# Mutating a nanobody against a DUF721 domain-containing protein

The target is a DUF721 domain-containing protein from Elusimicrobiota, and the binder is a 120-residue nanobody.

Target sequence: MKFGQNPKKQWRSSQELDSRFNPLHSRLNQLMILNHVWNRLVGNKSQFWVLKAVKEDTLYVKVKQAVARNELVGYRNQLIAELNKHFETPWIHKIEIQ

Starting nanobody: QVQLQESGGGLVQPGGSLRLSCAASGSIDSVKIMGWYRQDPGKGRELVALIFRNGAEFYAGSVKGRFTISRDNAKNTVYLEMSSLKPEDTAVYYCNAISLRSPSDFDLFWGQGTQVTVSS

Predicted starting complex, target first:
Amino acid sequence: MKFGQNPKKQWRSSQELDSRFNPLHSRLNQLMILNHVWNRLVGNKSQFWVLKAVKEDTLYVKVKQAVARNELVGYRNQLIAELNKHFETPWIHKIEIQ
Amino acid sequence: QVQLQESGGGLVQPGGSLRLSCAASGSIDSVKIMGWYRQDPGKGRELVALIFRNGAEFYAGSVKGRFTISRDNAKNTVYLEMSSLKPEDTAVYYCNAISLRSPSDFDLFWGQGTQVTVSS
Repeated sequence: MKFGQNPKKQWRSSQELDSRFNPLHSRLNQLMILNHVWNRLVGNKSQFWVLKAVKEDTLYVKVKQAVARNELVGYRNQLIAELNKHFETPWIHKIEIQ
Repeated sequence: QVQLQESGGGLVQPGGSLRLSCAASGSIDSVKIMGWYRQDPGKGRELVALIFRNGAEFYAGSVKGRFTISRDNAKNTVYLEMSSLKPEDTAVYYCNAISLRSPSDFDLFWGQGTQVTVSS
């Protein structure tokens, strides 16, 4: 499955957010981009894969159903790779499922 | 431990207006960003508007000029004033809060959502 392969401006949302942030809040800016990109990247699966927390380099995702959990496990590496494309340096190295 | 309660959704005609409210309670001192996302059936959650603790505001391009986000610090409540509503604005609207507990740790909190329907 390929995430983020849409011909229109789906991935430009993170760029729309960053021009107004105070530089002193760079970590908050990163989280806002991450939250935005996550929801657009996973599309309708955001109803099953809910972003709950980020601690250091680990993304915590709540999953409500066993089938949806197994699906997320299979795509973790792809999602990590796609998320990191939106940051100057790779930031997220793990996805933990809650 | 932040609880978010949305209200104010409903059915309106195109061109109409609504005001959404999101009351935050619990451990709110560390909340730095609040805002609104919306989700159509079968689609992902889309950013609508954000407000930072320092008062900065951000809007998705599709709602800029029509929607206004604001905050009442005394009530710990964030508002979304929606005007010139279009059928495309139909969605479940979710309140979101982002808490910064340390330089590297963030928590995200979501409300249960309030339905907005724009239909003739």

Numbering is sequential along each chain, with no antibody scheme. The site spans a helical surface bearing the target's Arg27, Leu28, Leu31, Met32 and Asn35, and a strand from Val50 to Lys55, followed by Glu56. The nanobody's CDR1 and CDR2 loops face the helical surface, while CDR3 reaches both regions.

All structures and binding effects here are computed rather than measured, and may be mistaken. Each mutant is built on the current lead and compared with it. Mutations always belong to the nanobody.

## Leucine 50 to serine, leucine 100 to isoleucine

Mutating leucine 50 to serine and leucine 100 to isoleucine is predicted to be inconsequential. Ser50 only grazes the target's Met32, where leucine sat firmly, while Ile100 keeps the target's Leu28 and adds Leu31. The nanobody shifts, and its Phe58 reaches Met32. Gains and losses may cancel, and the starting design remains the lead.

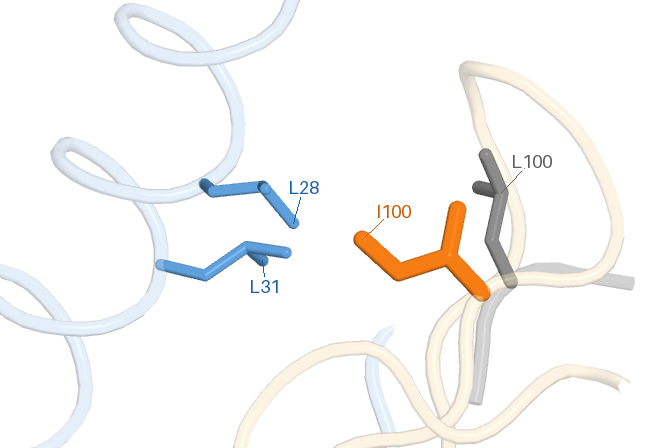
Leucine 100 to isoleucine beside target Leu28 and Leu31, with the old side chain gray, the new one orange and target residues blue. Dashes in these pictures mark polar contacts in a single prediction; only those that persist from model to model count as bonds in the text.

## Glutamate 57 to aspartate, leucine 108 to glutamate

Changing glutamate 57 to aspartate and leucine 108 to glutamate probably leaves the nanobody binding far less tightly, by prediction. No reliable complex emerges. In the lead, Glu57 makes a backbone hydrogen bond with the target's Arg20, and Leu108 nestles among the target's Asn35, Leu51, Lys52 and Ala53. Burying a carboxylate there could be costly, since it must shed water.

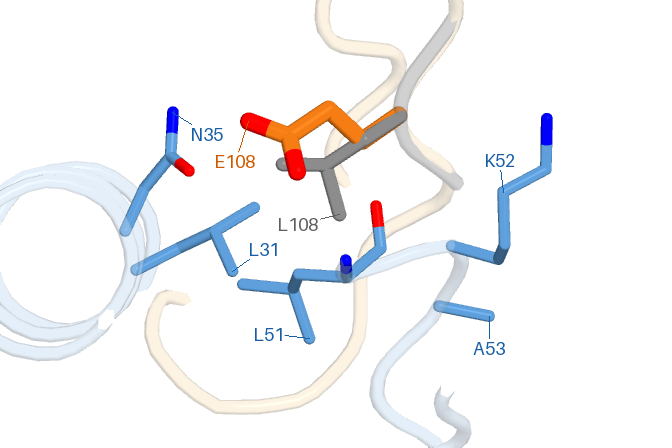
Leucine 108 to glutamate, laid onto the lead's pose, near target Leu31, Asn35 and Leu51 to Ala53.

## Serine 104 to proline, leucine 108 to glycine

Following mutation of serine 104 to proline and leucine 108 to glycine, predicted binding is greatly reduced, and the mutant cannot be placed with confidence. The lead's Ser104 and Leu108 form backbone-to-backbone hydrogen bonds with the target's Glu56 and Lys52, respectively. Proline lacks an amide hydrogen and restricts the backbone, while glycine removes the side chain and adds flexibility. Either could disrupt this pairing.

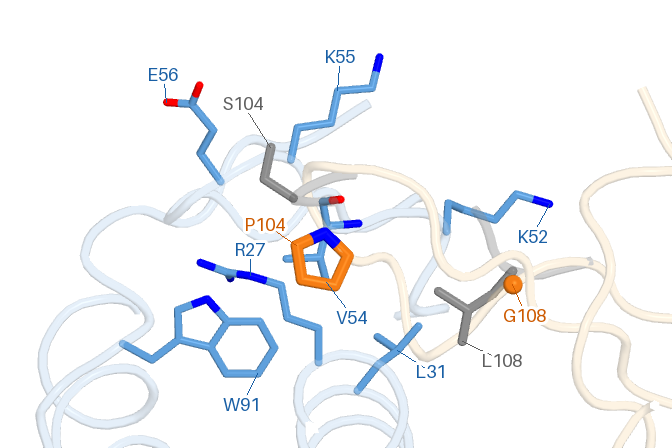
Serine 104 to proline and leucine 108 to glycine, laid onto the lead's pose, near target Leu31, Lys52 and Val54 to Glu56.

## Lysine 32 to valine, leucine 108 to phenylalanine

When introduced together, lysine 32 to valine and leucine 108 to phenylalanine greatly improve predicted binding. Val32 meets the target's Leu28 as lysine did, but without a charge. Phe108 retains leucine's contacts and extends to the target's Val54, so its ring plausibly fills the space between helix and strand more fully. The nanobody also shifts, bringing its Phe52 onto Leu28. Both mutations pass into the new lead, their separate contributions unknown.

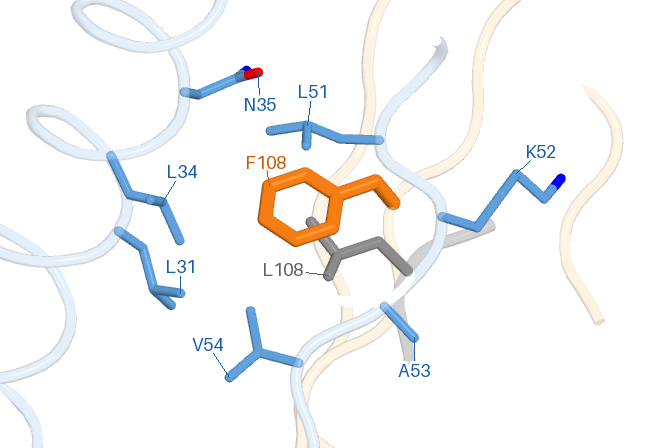
Leucine 108 to phenylalanine among target Leu31, Leu34, Asn35 and Leu51 to Val54.

## Leucine 50 to phenylalanine, aspartate 107 to arginine

For leucine 50 to phenylalanine with aspartate 107 to arginine, the computed verdict is neutral. Phe50 simply takes over the contact with the target's Met32. Asp107 hardly reached the strand, whereas Arg107 leans on the target's Ala53 but brings a positive charge near its Lys55. Repulsion may offset the added contact, and the lead is unchanged.

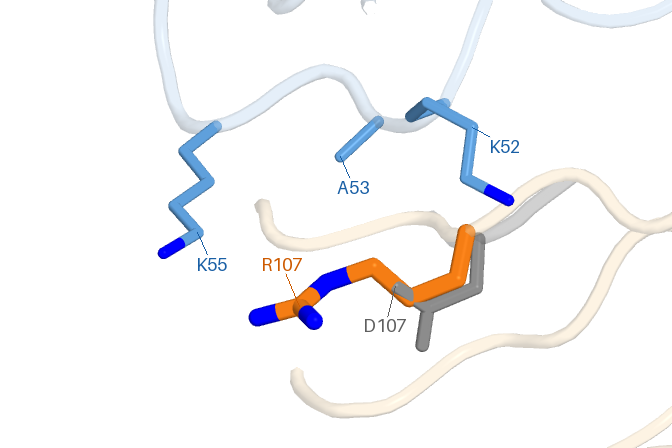
Aspartate 107 to arginine beside target Lys52, Ala53 and Lys55.

## Arginine 53 to asparagine, phenylalanine 106 to tyrosine

Mutating arginine 53 to asparagine and phenylalanine 106 to tyrosine is expected to leave the nanobody binding more tightly. Arg53 had no stable partner, and Asn53 just brushes the target's Leu28. Tyr106 keeps the ring against the target's Arg27 and Leu31, preserves the backbone bond to Val54, and now rests against that valine too. A snugger aromatic fit may help, as may losing a positive charge near a basic target. This mutant becomes the lead.

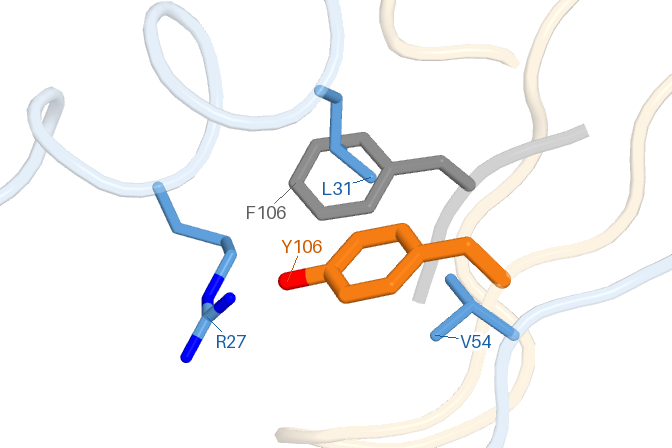
Phenylalanine 106 to tyrosine beside target Arg27, Leu31 and Val54.

## Phenylalanine 52 to valine, tyrosine 106 to leucine

After changing phenylalanine 52 to valine and tyrosine 106 to leucine, modelled binding falls sharply. In a shifted pose, Val52 gives up the target's Leu28 and Met32 for Phe21. Leu106 reaches the target's Trp91 but loses Arg27. Both replacements are hydrophobic, which suggests that size and shape also matter at one or both positions.

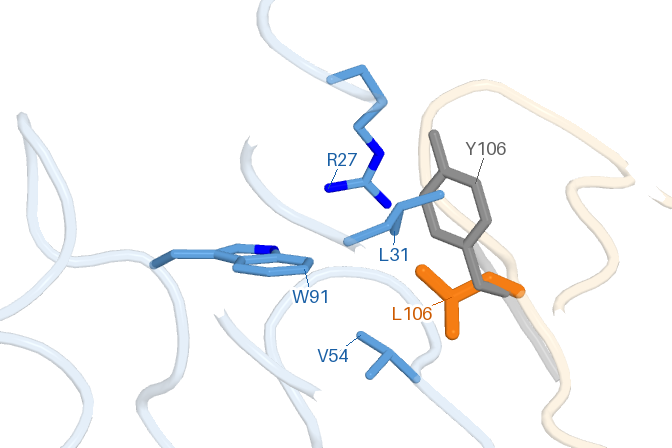
Tyrosine 106 to leucine among target Arg27, Leu31, Val54 and Trp91.

## Valine 32 to asparagine, aspartate 107 to leucine

In this lead, valine 32 to asparagine with aspartate 107 to leucine severely impairs predicted binding. Asn32 still meets the target's Leu28, and Leu107, like aspartate, only skims Lys52 and Ala53. The pose moves, and the nanobody's Asp105 loses its hydrogen bond to the target's Glu56 backbone. An amide may suit Leu28 poorly, but the contacts do not explain so large a drop.

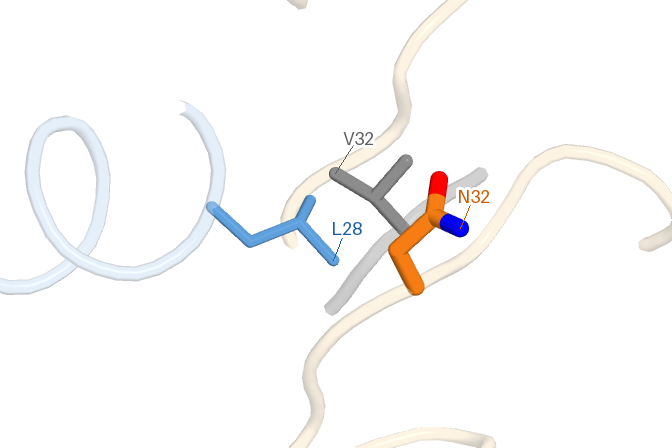
Valine 32 to asparagine beside target Leu28.

## Phenylalanine 52 to glycine, isoleucine 98 to leucine

The combination of phenylalanine 52 to glycine and isoleucine 98 to leucine is computed to be highly detrimental. Leu98 maintains isoleucine's contact with the target's Leu31. Gly52, however, abandons the target's Leu28 and Met32 and scarcely reaches Phe21 as the nanobody moves. Uncovering that hydrophobic patch is the likelier cause, though it is not tested alone.

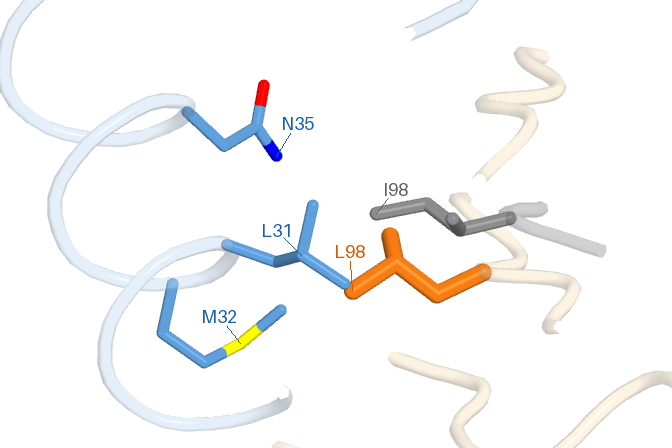
Isoleucine 98 to leucine near target Leu31, Met32 and Asn35.

## Aspartate 105 to glutamate, tyrosine 106 to glutamate

Mutating aspartate 105 to glutamate and tyrosine 106 to glutamate likely loosens binding, according to the prediction. Glu105 stays against the target's Lys55 but loses the hydrogen bond to the Glu56 backbone. Glu106 forms a salt bridge with the target's Arg27 while still touching Leu31 and Val54. The charge pair apparently cannot make up for trading a ring for a carboxylate beside nonpolar residues.

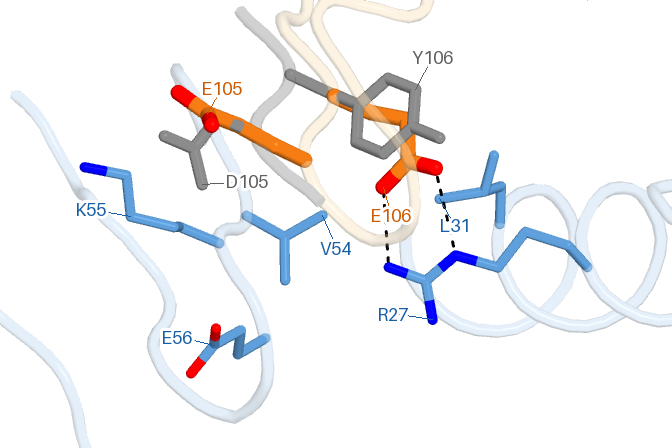
Aspartate 105 and tyrosine 106, each changed to glutamate, near target Arg27, Leu31 and Val54 to Glu56.

## Phenylalanine 58 to leucine, tyrosine 106 to lysine

Following mutation of phenylalanine 58 to leucine and tyrosine 106 to lysine, predicted binding is much weaker, with no dependable model of the complex. The lead's Phe58 contacts the target's Trp11 and Met32, which a smaller residue might cover less well. Lys106 would replace a ring with a positive charge between the target's Arg27 and nonpolar Leu31, probably an unfavorable setting.

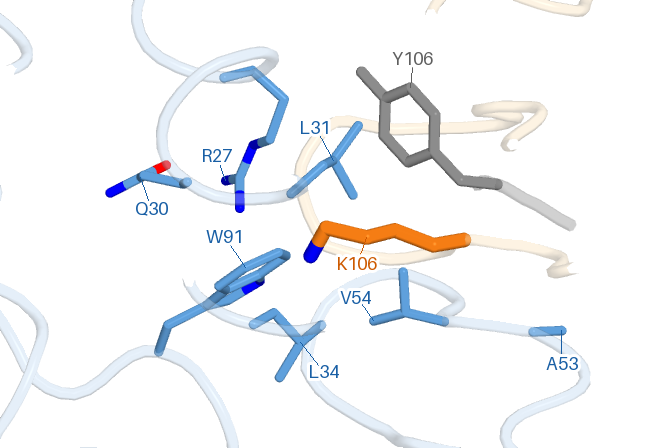
Tyrosine 106 to lysine, laid onto the lead's pose, near target Arg27, Leu31, Val54 and Trp91.

## Alanine 56 to leucine, phenylalanine 58 to arginine

Introducing alanine 56 to leucine and phenylalanine 58 to arginine has essentially no effect on predicted binding. Leu56 reaches the target's His25, where alanine had no lasting contact. Arg58 loses the target's Trp11 but still lies against Met32, perhaps through its hydrocarbon stem. Position 58 seems not to require a ring, and neither mutation is kept.

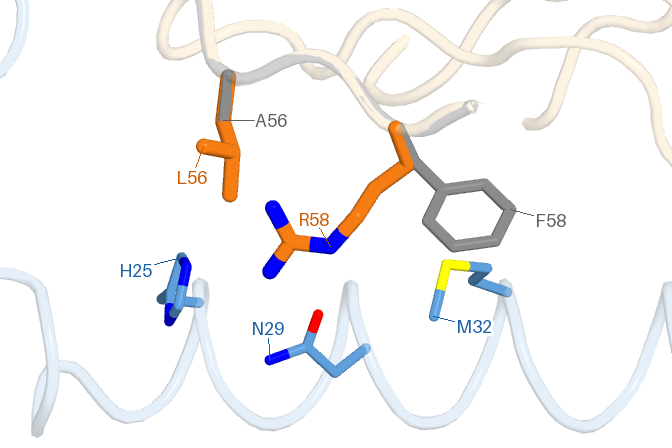
Alanine 56 to leucine and phenylalanine 58 to arginine near target His25, Asn29 and Met32, with the old binder laid onto the new pose.

## Glutamate 57 to leucine, phenylalanine 58 to leucine

For glutamate 57 to leucine with phenylalanine 58 to leucine, the modelled effect is negligible, and the lead stays. Glu57 only grazed the target's Arg20, and Leu57 has no consistent partner. Leu58 trades the target's Trp11 and Met32 for Phe3. Its tolerance here points to Lys106 as the main problem in the earlier mutant containing Leu58.

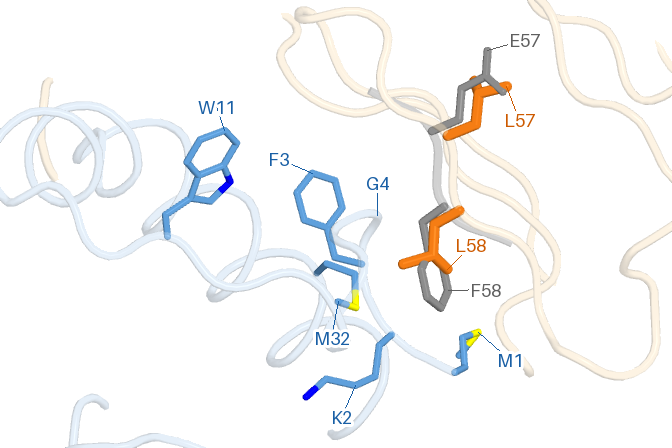
Glutamate 57 to leucine and phenylalanine 58 to leucine near target Phe3, Trp11 and Met32.

## Phenylalanine 52 to tyrosine, tyrosine 106 to methionine

Changing phenylalanine 52 to tyrosine and tyrosine 106 to methionine is expected to leave the nanobody binding far less tightly. Tyr52 keeps the target's Leu28 but loses Met32, as does the nanobody's Phe58. Met106 retains tyrosine's partners and adds the target's Trp91. More partners need not mean a better fit: flexible methionine may substitute poorly for a rigid ring, or the hydroxyl at 52 may disturb a nonpolar patch.

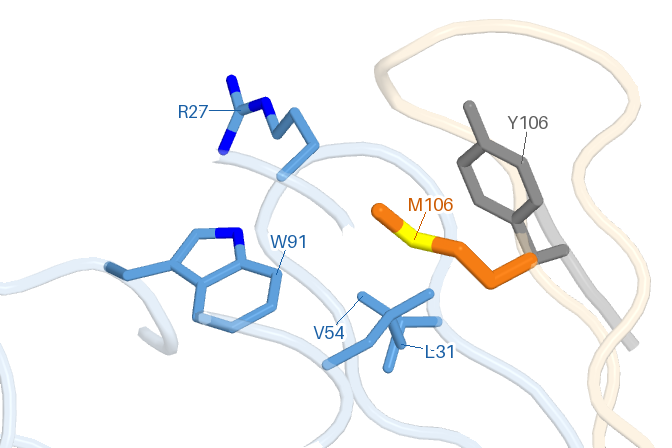
Tyrosine 106 to methionine among target Arg27, Leu31, Val54 and Trp91.

## Leucine 100 to arginine, aspartate 105 to isoleucine

With leucine 100 to arginine and aspartate 105 to isoleucine, predicted binding is enhanced. Neither leucine nor arginine at 100 holds a stable target contact. Ile105 lies against the target's Lys55, as aspartate did, but forfeits the hydrogen bond to the Glu56 backbone. The contacts do not explain the gain, although β-branched isoleucine might favor the extended backbone needed for strand pairing. Both mutations enter the new lead.

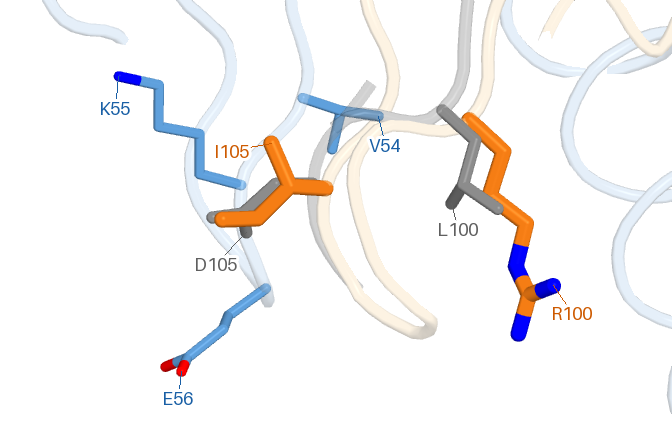
Leucine 100 to arginine and aspartate 105 to isoleucine, with target Val54, Lys55 and Glu56.

## Asparagine 54 to tyrosine, arginine 101 to methionine

When added to this lead, asparagine 54 to tyrosine and arginine 101 to methionine make little difference to computed binding. Tyr54 exchanges a hydrogen bond with the target's His25 for contact with His25 and Leu28. Met101 removes a positive charge near the target's Lys55 but finds no partner. That repulsion may be minor, and the lead is retained.

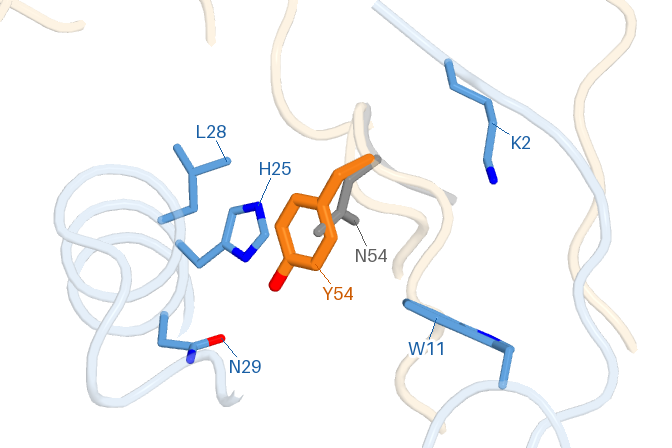
Asparagine 54 to tyrosine near target His25, Leu28 and Asn29, with the old binder laid onto the new pose.

## Leucine 50 to valine, proline 103 to lysine

The mutant carrying leucine 50 to valine and proline 103 to lysine is predicted to be neutral, and is set aside. Val50 still reaches the target's Met32, and neither residue at 103 engages the target consistently. Together with the serine and phenylalanine mutants, this suggests that position 50 is permissive.

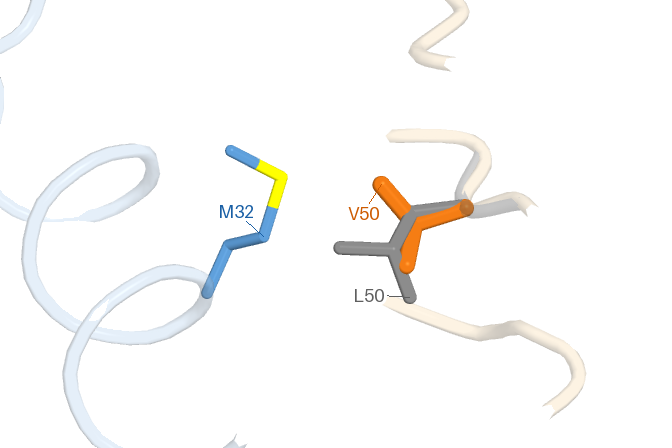
Leucine 50 to valine beside target Met32, with the old binder laid onto the new pose.

## Serine 104 to glycine, isoleucine 105 to glutamine

Mutating serine 104 to glycine and isoleucine 105 to glutamine should leave binding about as tight, by prediction. Gly104 loses serine's packing against the target's Glu56 but preserves the backbone hydrogen bond. Gln105 still lies along the target's Lys55, which argues against a special need for β-branching. The lead is unchanged.

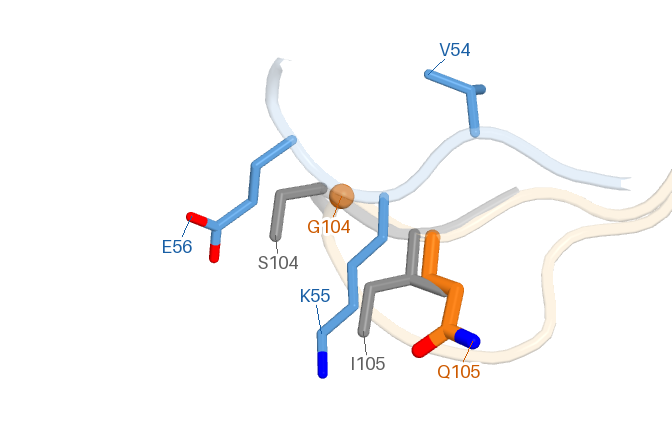
Serine 104 to glycine and isoleucine 105 to glutamine beside target Val54, Lys55 and Glu56.

## What this target wants from a binder

The best design carries Val32, Asn53, Arg100, Ile105, Tyr106 and Phe108. Its modelled interface is confident, and its predicted binding far exceeds that of the starting nanobody.

Final nanobody: QVQLQESGGGLVQPGGSLRLSCAASGSIDSVVIMGWYRQDPGKGRELVALIFNNGAEFYAGSVKGRFTISRDNAKNTVYLEMSSLKPEDTAVYYCNAISRRSPSIYDFFWGQGTQVTVSS

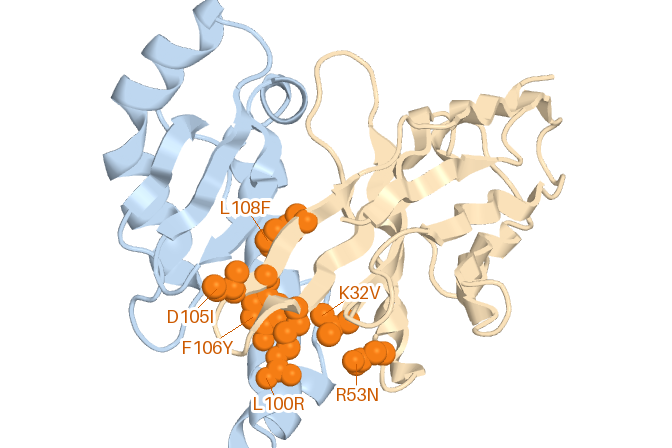
The final complex, with the target pale blue, the nanobody pale orange and side chains that differ from the start as orange spheres.

The predictions favor a CDR3 whose residues 104, 106 and 108 pair through their backbones with the target's Glu56, Val54 and Lys52. They favor aromatic side chains between that strand and the helix: Tyr106 against the target's Arg27, Leu31 and Val54, and Phe108 against Asn35 and Leu51 to Val54. On the helix, they favor nonpolar cover, with Phe52 over the target's Leu28 and Met32, Val32 on Leu28 and Ile98 on Leu31.

Uncharged isoleucine or glutamine suits position 105, while positions 50, 58 and 103 appear tolerant. Because every mutant carries two mutations, these preferences remain inferences. The predictions argue against replacing Phe52, putting charged or aliphatic residues at 106, using glutamate or glycine at 108, and placing proline within the paired stretch.